The surface this binder covers consists of one face of a helix, the strands beside it and the loop that follows it. The target is a DUF6894 domain-containing protein from Microvirga, and the binder is an 82-residue minibinder. All structures and binding outcomes here are computed predictions, not measurements.

Target sequence: MRRFYFDVLDGDSFTRDDEGLELEDLNAAEAMAVGAAAEIGQYNLPKRLSPEICVRVRDEQGEPVLSVAVAMTVRRKTCADA

Starting binder: SIIKIKDLNVLLILKDKDGNIIFQRFGKSKDVEVYVDDDNNLIIIIDDIKIKLKLEDVKSIKSQLVPDENGKIYLARIFTLN

Here is the predicted structure of the unmutated complex.
Amino acid sequence: MRRFYFDVLDGDSFTRDDEGLELEDLNAAEAMAVGAAAEIGQYNLPKRLSPEICVRVRDEQGEPVLSVAVAMTVRRKTCADA
Amino acid sequence: SIIKIKDLNVLLILKDKDGNIIFQRFGKSKDVEVYVDDDNNLIIIIDDIKIKLKLEDVKSIKSQLVPDENGKIYLARIFTLN
């Protein structure tokens, strides 16, 4: 088991993880970060902040080991059929 | 490995201005929806429960991965009111 720290940047809202999670390995940490980023980002909330969600994972030495970013881009097809 | 977005454990927490928990509910991502409607209401749906707040009454929204006492991991979504 290793301890990983999951900092969350959701637009202007930053949450530093000072507690961490005991996980089996880096693959487990990646799975957690991907799931968290997807959950936070799938509701497009809050729309008035940055459209990007970032989960930054640090190891026990405080070194960054991976980062997951989810961004949503909406392109509306123009209604000018003329 | 593959993570299904809809299998993530979620913990919804609503706090008053003094930090007291006024609503707390465990769920799965597939049973949770959080969005802002056209009238600037923050809508929180978990299972069969719907909470409607004016967005202006919400001081902050934070997300954090947390373990329970058994080591089960949840994505906490924490809404603090003014």

Each step mutates the reference, meaning the best binder so far. Mutated positions always belong to the binder.

## Step 1: S29→N/E33→R/L55→Q/V66→S

E33, on strand 3, rests against target Y43. The others make only glancing contact: S29 with target E39 and Y43, L55 with target R48, and V66 with target L21. This variant is predicted to bind far less tightly than the reference. It has no reliable bound structure, so contacts cannot say which mutation is responsible.

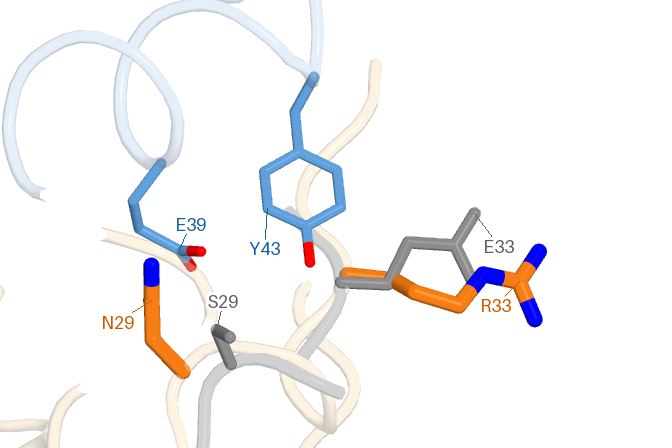
S29→N/E33→R laid onto the earlier pose near target E39 and Y43, with old side chains gray, new ones orange and target residues blue. These views use one predicted model apiece and draw its polar contacts as dashes; the text goes by what most predictions agree on, which may be fewer bonds.

## Step 2: Y35→V/L65→Y

Y35, on strand 3, grazes target Y43, while L65, on strand 6, sits in a hydrophobic patch of target F6, L21, M32 and A36. The predicted binding verdict: much worse. The pose is uncertain, but burying a tyrosine hydroxyl among those nonpolar side chains could be costly.

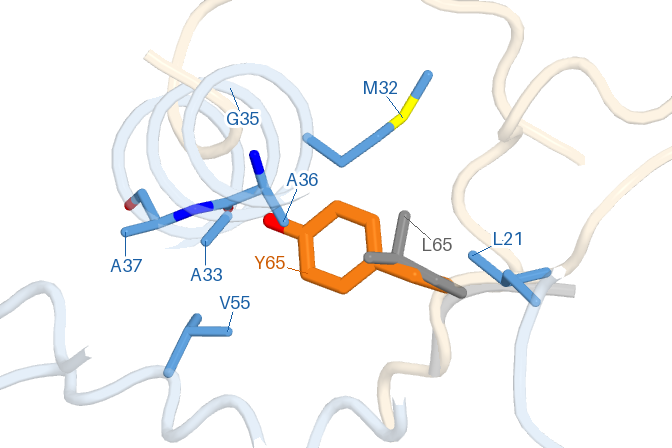
L65→Y laid onto the earlier pose, with target residues including L21, M32 and A36.

## Step 3: L55→W/S63→F

L55, in a loop, brushes target R48, and S63, on strand 6, lies against target I40. Under this pair, predicted affinity moves downward. No dependable pose emerges. Both side chains grow, and phenylalanine may not fit where serine does.

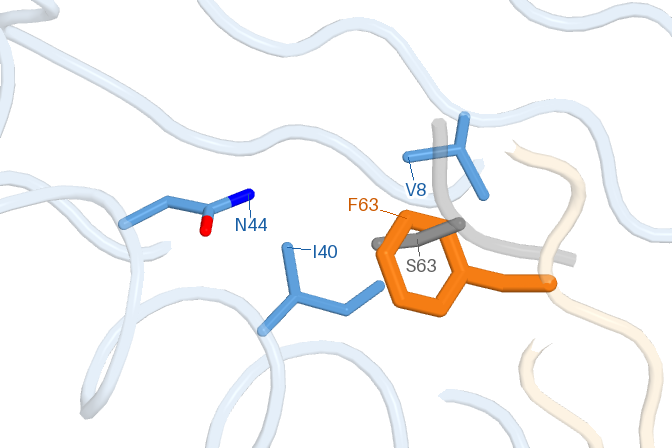
S63→F with target V8, I40 and N44.

## Step 4: L65→F

This changes only the leucine that contacts target F6, L21, M32 and A36. Benchmarked against the reference, the variant ranks lower for predicted binding, and its placement is unclear. Phenylalanine is nonpolar too, so size or shape is the likelier problem in this background.

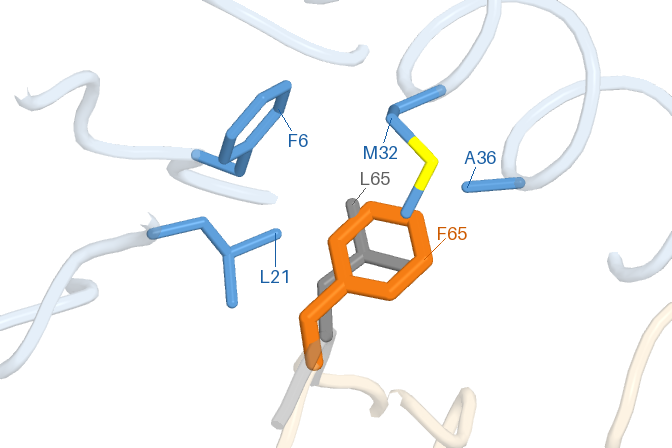
L65→F with target F6, L21, M32 and A36.

## Step 5: V10→I

V10, on strand 1, leans on E39 of the target helix. Against the reference, the predicted advantage goes to the variant. I10 touches the same glutamate, and its extra carbon may cover the nonpolar stem of that side chain better. V10→I is carried forward.

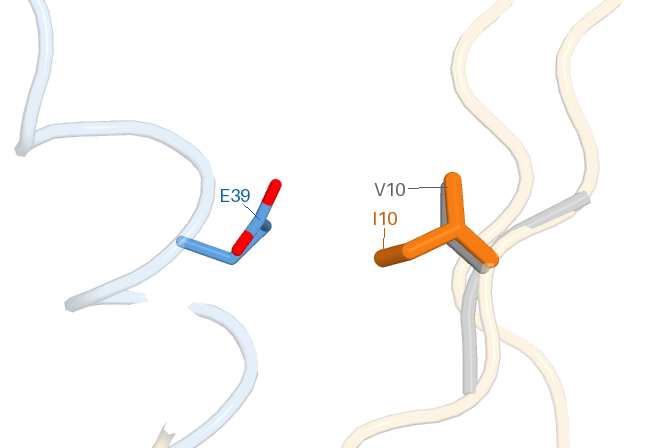
V10→I beside target E39.

## Step 6: L8→T/V34→F/V36→F/I73→Y

Loop residue L8 contacts target E39. On strand 3, V34 meets target Y43 and V36 meets target L45 and P46, while I73, on strand 7, covers target L21 and M32. The variant is expected to bind much less tightly than the reference. There is no trustworthy pose, though three new aromatic rings could well crowd the interface.

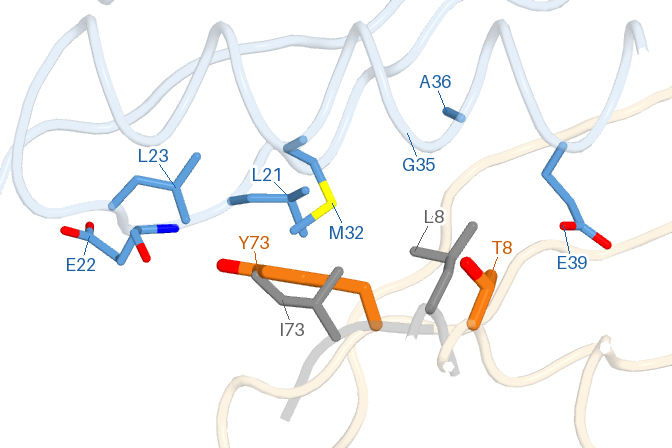
I73→Y and L8→T, with target residues including L21, M32 and E39.

## Step 7: I3→E/I10→H

Both isoleucines lie against the target helix, I3 on target V34 and I10 on target E39. The computed verdict on binding: sharply worsened. The binder cannot be placed with confidence, plausibly because polar side chains replace two hydrophobic contacts.

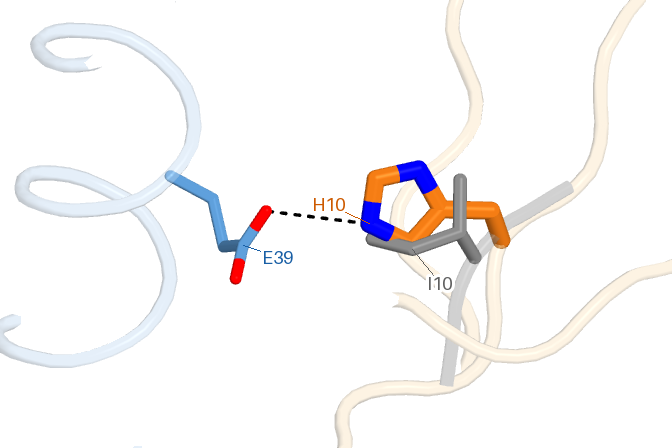
I10→H beside target E39.

## Step 8: K62→T/R77→T

K62, on strand 6, just reaches target S13 and T15, and R77, on strand 7, rests on target I40. With the two threonines, predicted affinity drops steeply. The pose is unresolved. Losing reach and positive charge near an acidic residue such as target E39 may contribute.

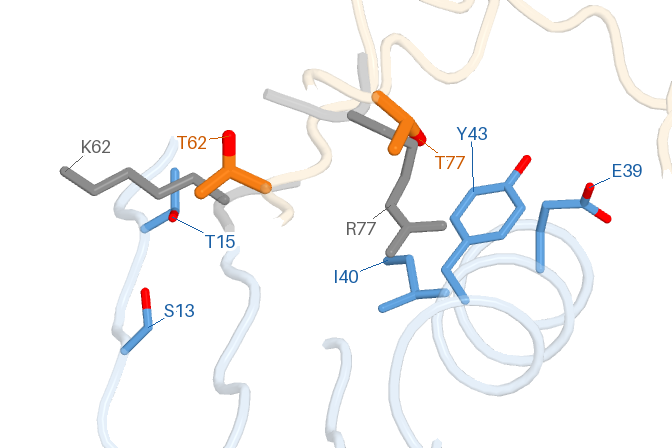
R77→T and K62→T with target S13, T15, E39, I40 and Y43.

## Step 9: V34→I/L65→F

Binder V34 contacts target Y43, and L65 occupies the patch around target F6 and M32. Compared with the reference, this variant ranks lower for predicted binding. Both new side chains keep the old partners, and binder V36 trades target P46 for K47. Binder P67 loses target L21 and binder L75 loses target I40, suggesting that the added bulk shifts the neighbouring packing.

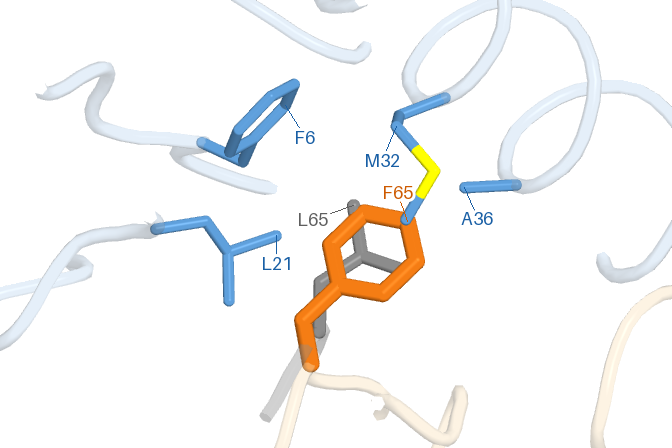
L65→F among target F6, L21, M32 and A36.

## Step 10: L55→F/S63→A

In the current reference, L55 sits against target P46 and S63 against target I40. The predicted advantage lies heavily with the reference, and the variant has no reliable pose. Both larger and smaller residues at 63 have now fared poorly, but each comes with an aromatic at 55, so either position could be responsible.

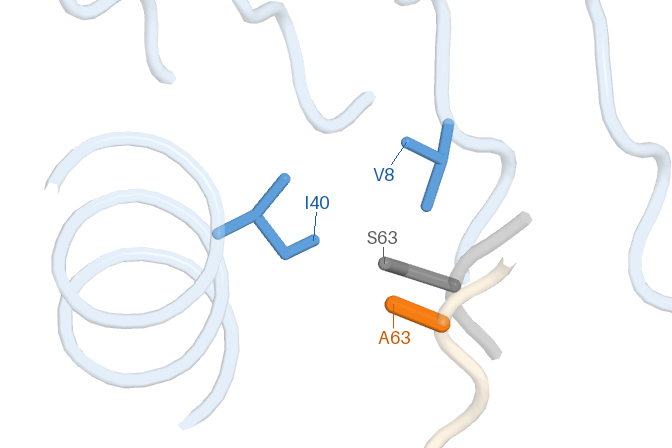
S63→A with target V8 and I40.

## Step 11: K6→P/K28→R/V34→L/L65→F

K6, in a loop, and K28, on strand 2, have no consistent target contact. Binder V34 touches target Y43, and L65 sits in the hydrophobic patch. The variant is predicted to bind far more tightly than the reference, and all four mutations are carried forward.

P6 now lies on target A31 and G35, small residues that let a proline ring approach the helix closely. L34 spans target Y43 and L45, F65 keeps the leucine's partners, and R28 still has no lasting contact. Elsewhere, binder L55 gains a backbone hydrogen bond to target R48, binder V58 reaches target L49, and binder L8 moves from target E39 to G35.

Binder P67 and L75 lose the same contacts as in step 9. Since L65→F is unfavorable alone and with V34→I, the new helix and loop contacts are the likelier source of the gain, although no mutation is isolated here.

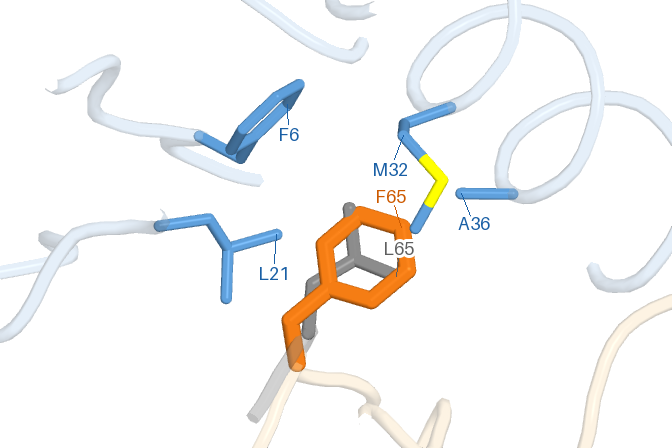
L65→F next to target F6, L21, M32 and A36.

## Step 12: L34→E/L55→F/V58→E/K62→L

L34 contacts target Y43 and L45. L55 and V58 touch target P46 and L49 respectively, and both form backbone hydrogen bonds to target R48. K62 rests on target T15. The predicted binding verdict: far worse. No pose is dependable, but two glutamates probably suit the nonpolar side chains of the target loop poorly.

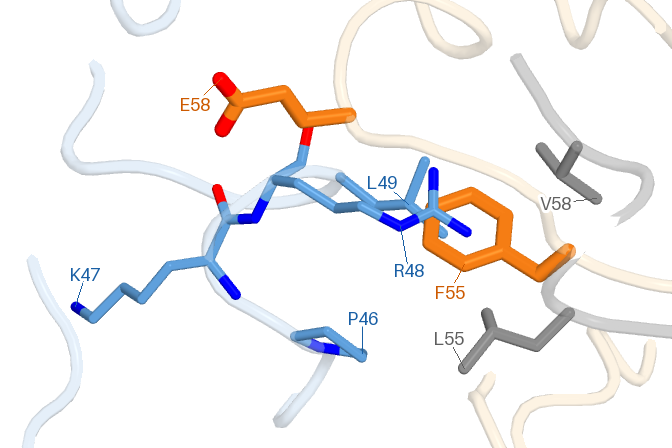
V58→E and L55→F laid onto the earlier pose, with target P46, K47, R48 and L49.

## Step 13: V32→L/I73→Y

V32, on strand 3, makes a backbone hydrogen bond to target Y43, and I73 covers target L21 and M32. Under these mutations, modelled affinity falls a long way, leaving the placement uncertain. I73→Y also appears in step 6, hinting that tyrosine is too large or polar here, though it is not tested alone.

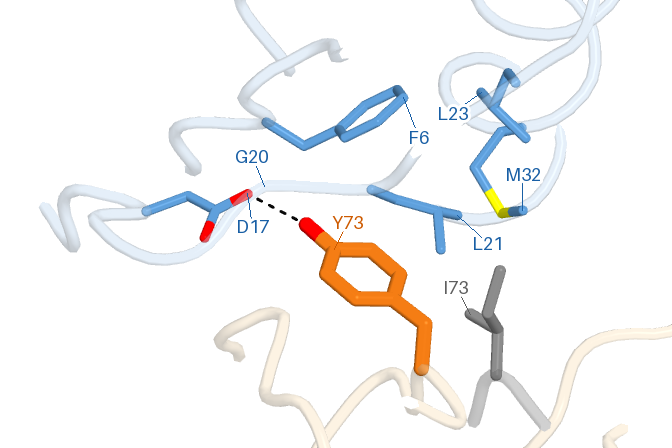
I73→Y with target residues including F6, L21, L23 and M32.

## Step 14: V32→T/Q64→K

V32 has that backbone bond to target Y43, and Q64, on strand 6, lies on target T15. Benchmarked against the reference, the variant ranks higher for predicted binding, and both mutations are kept. T32 and K64 preserve those contacts, while binder I5 gains one with target V34. Threonine keeps valine's branched shape and lysine may complement an acidic target, but the contacts do not clearly explain the gain.

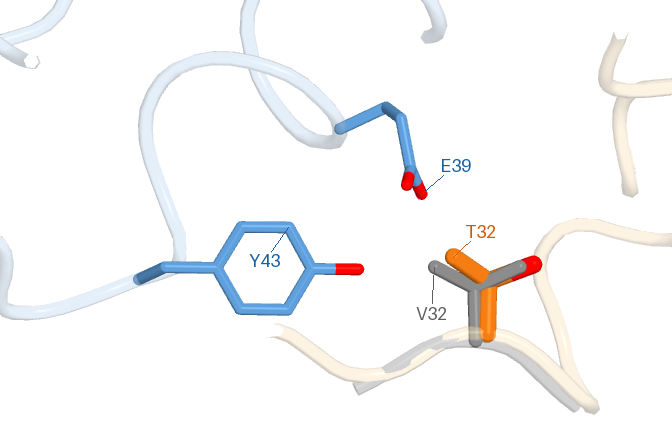
V32→T with target E39 and Y43.

## Step 15: P6→K/T32→V/L34→V/F65→I

P6 contacts target A31 and G35, T32 bonds to target Y43, L34 spans target Y43 and L45, and F65 fills the hydrophobic patch. The reference holds a large predicted advantage, and the variant's pose is unreliable. Three mutations restore starting residues, probably undoing earlier gains, so the effect of isoleucine at 65 cannot be separated out.

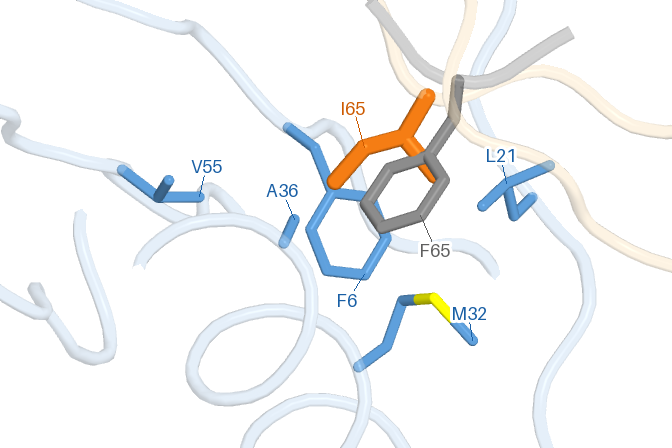
F65→I with target F6, L21, M32, A36 and V55.

## Step 16: S29→D/L34→V/K59→E/L75→D

S29 grazes target E39, and K59 grazes target R48 and L49. L34 contacts target Y43 and L45, and L75, on strand 7, presses on target A36 and E39. The variant is expected to bind far less tightly than the reference. Without a credible pose the cause is open, but placing two aspartates near target E39 invites repulsion.

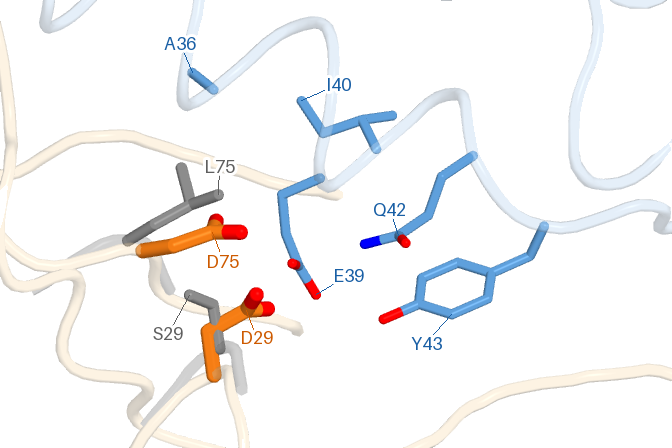
L75→D and S29→D laid onto the earlier pose, with target A36, E39, I40, Q42 and Y43.

## Step 17: L75→D

Only the leucine against target A36 and E39 changes. The computed binding verdict: much worse, so this mutation alone is enough for a loss like that in step 16. The pose is again uncertain. Aspartate probably gives up hydrophobic packing while partly burying a negative charge beside the target's glutamate.

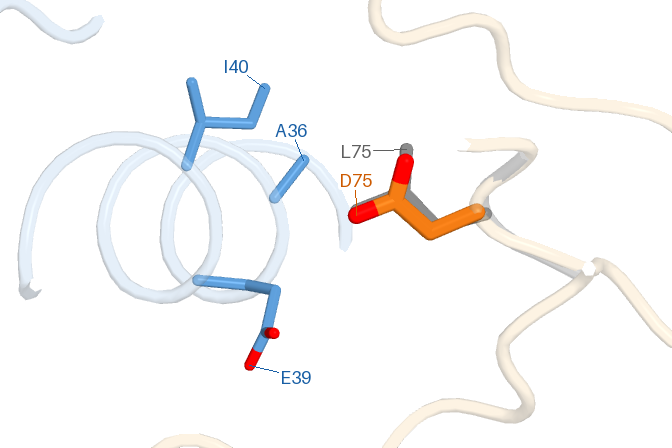
L75→D with target A36, E39 and I40.

## The final design and what the target wants

The best design is the one from step 14. It carries K6→P/V10→I/K28→R/V32→T/V34→L/Q64→K/L65→F, has a confidently modelled interface and is predicted to bind far better than the start.

Final binder: SIIKIPDLNILLILKDKDGNIIFQRFGRSKDTELYVDDDNNLIIIIDDIKIKLKLEDVKSIKSKFVPDENGKIYLARIFTLN

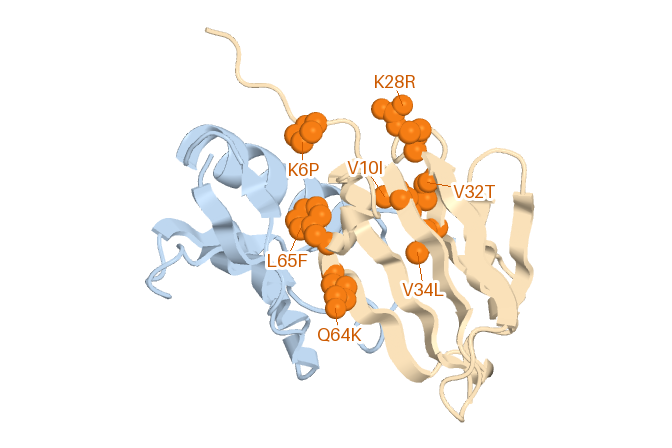
The final complex, with the target pale blue, the binder pale orange and side chains that differ from the start as orange spheres.

The predictions favor nonpolar cover along the target helix: binder P6 over target A31 and G35, binder I10 against target E39, and binder L75 on target A36 and E39. The last two have single-mutation support. Nearby, binder R77 forms a salt bridge with target E39 in the final model, and the small binder S63 fits against target I40.

On the target loop from Y43 to L49, they favor aliphatic side chains at binder 34, 36, 55 and 58, with backbone hydrogen bonds from binder 32, 55 and 58. The patch around target L21 and M32 suits isoleucine at binder 73 and a hydrophobic residue at 65, where leucine is preferred in the starting background and phenylalanine comes out ahead only alongside the other step 11 mutations.

The clearest thing to avoid is aspartate at binder 75. On the weaker evidence of combined mutations, the predictions also disfavor tyrosine at 65 or 73, aromatics at 55, and polar or charged replacements for the binder's hydrophobic contacts.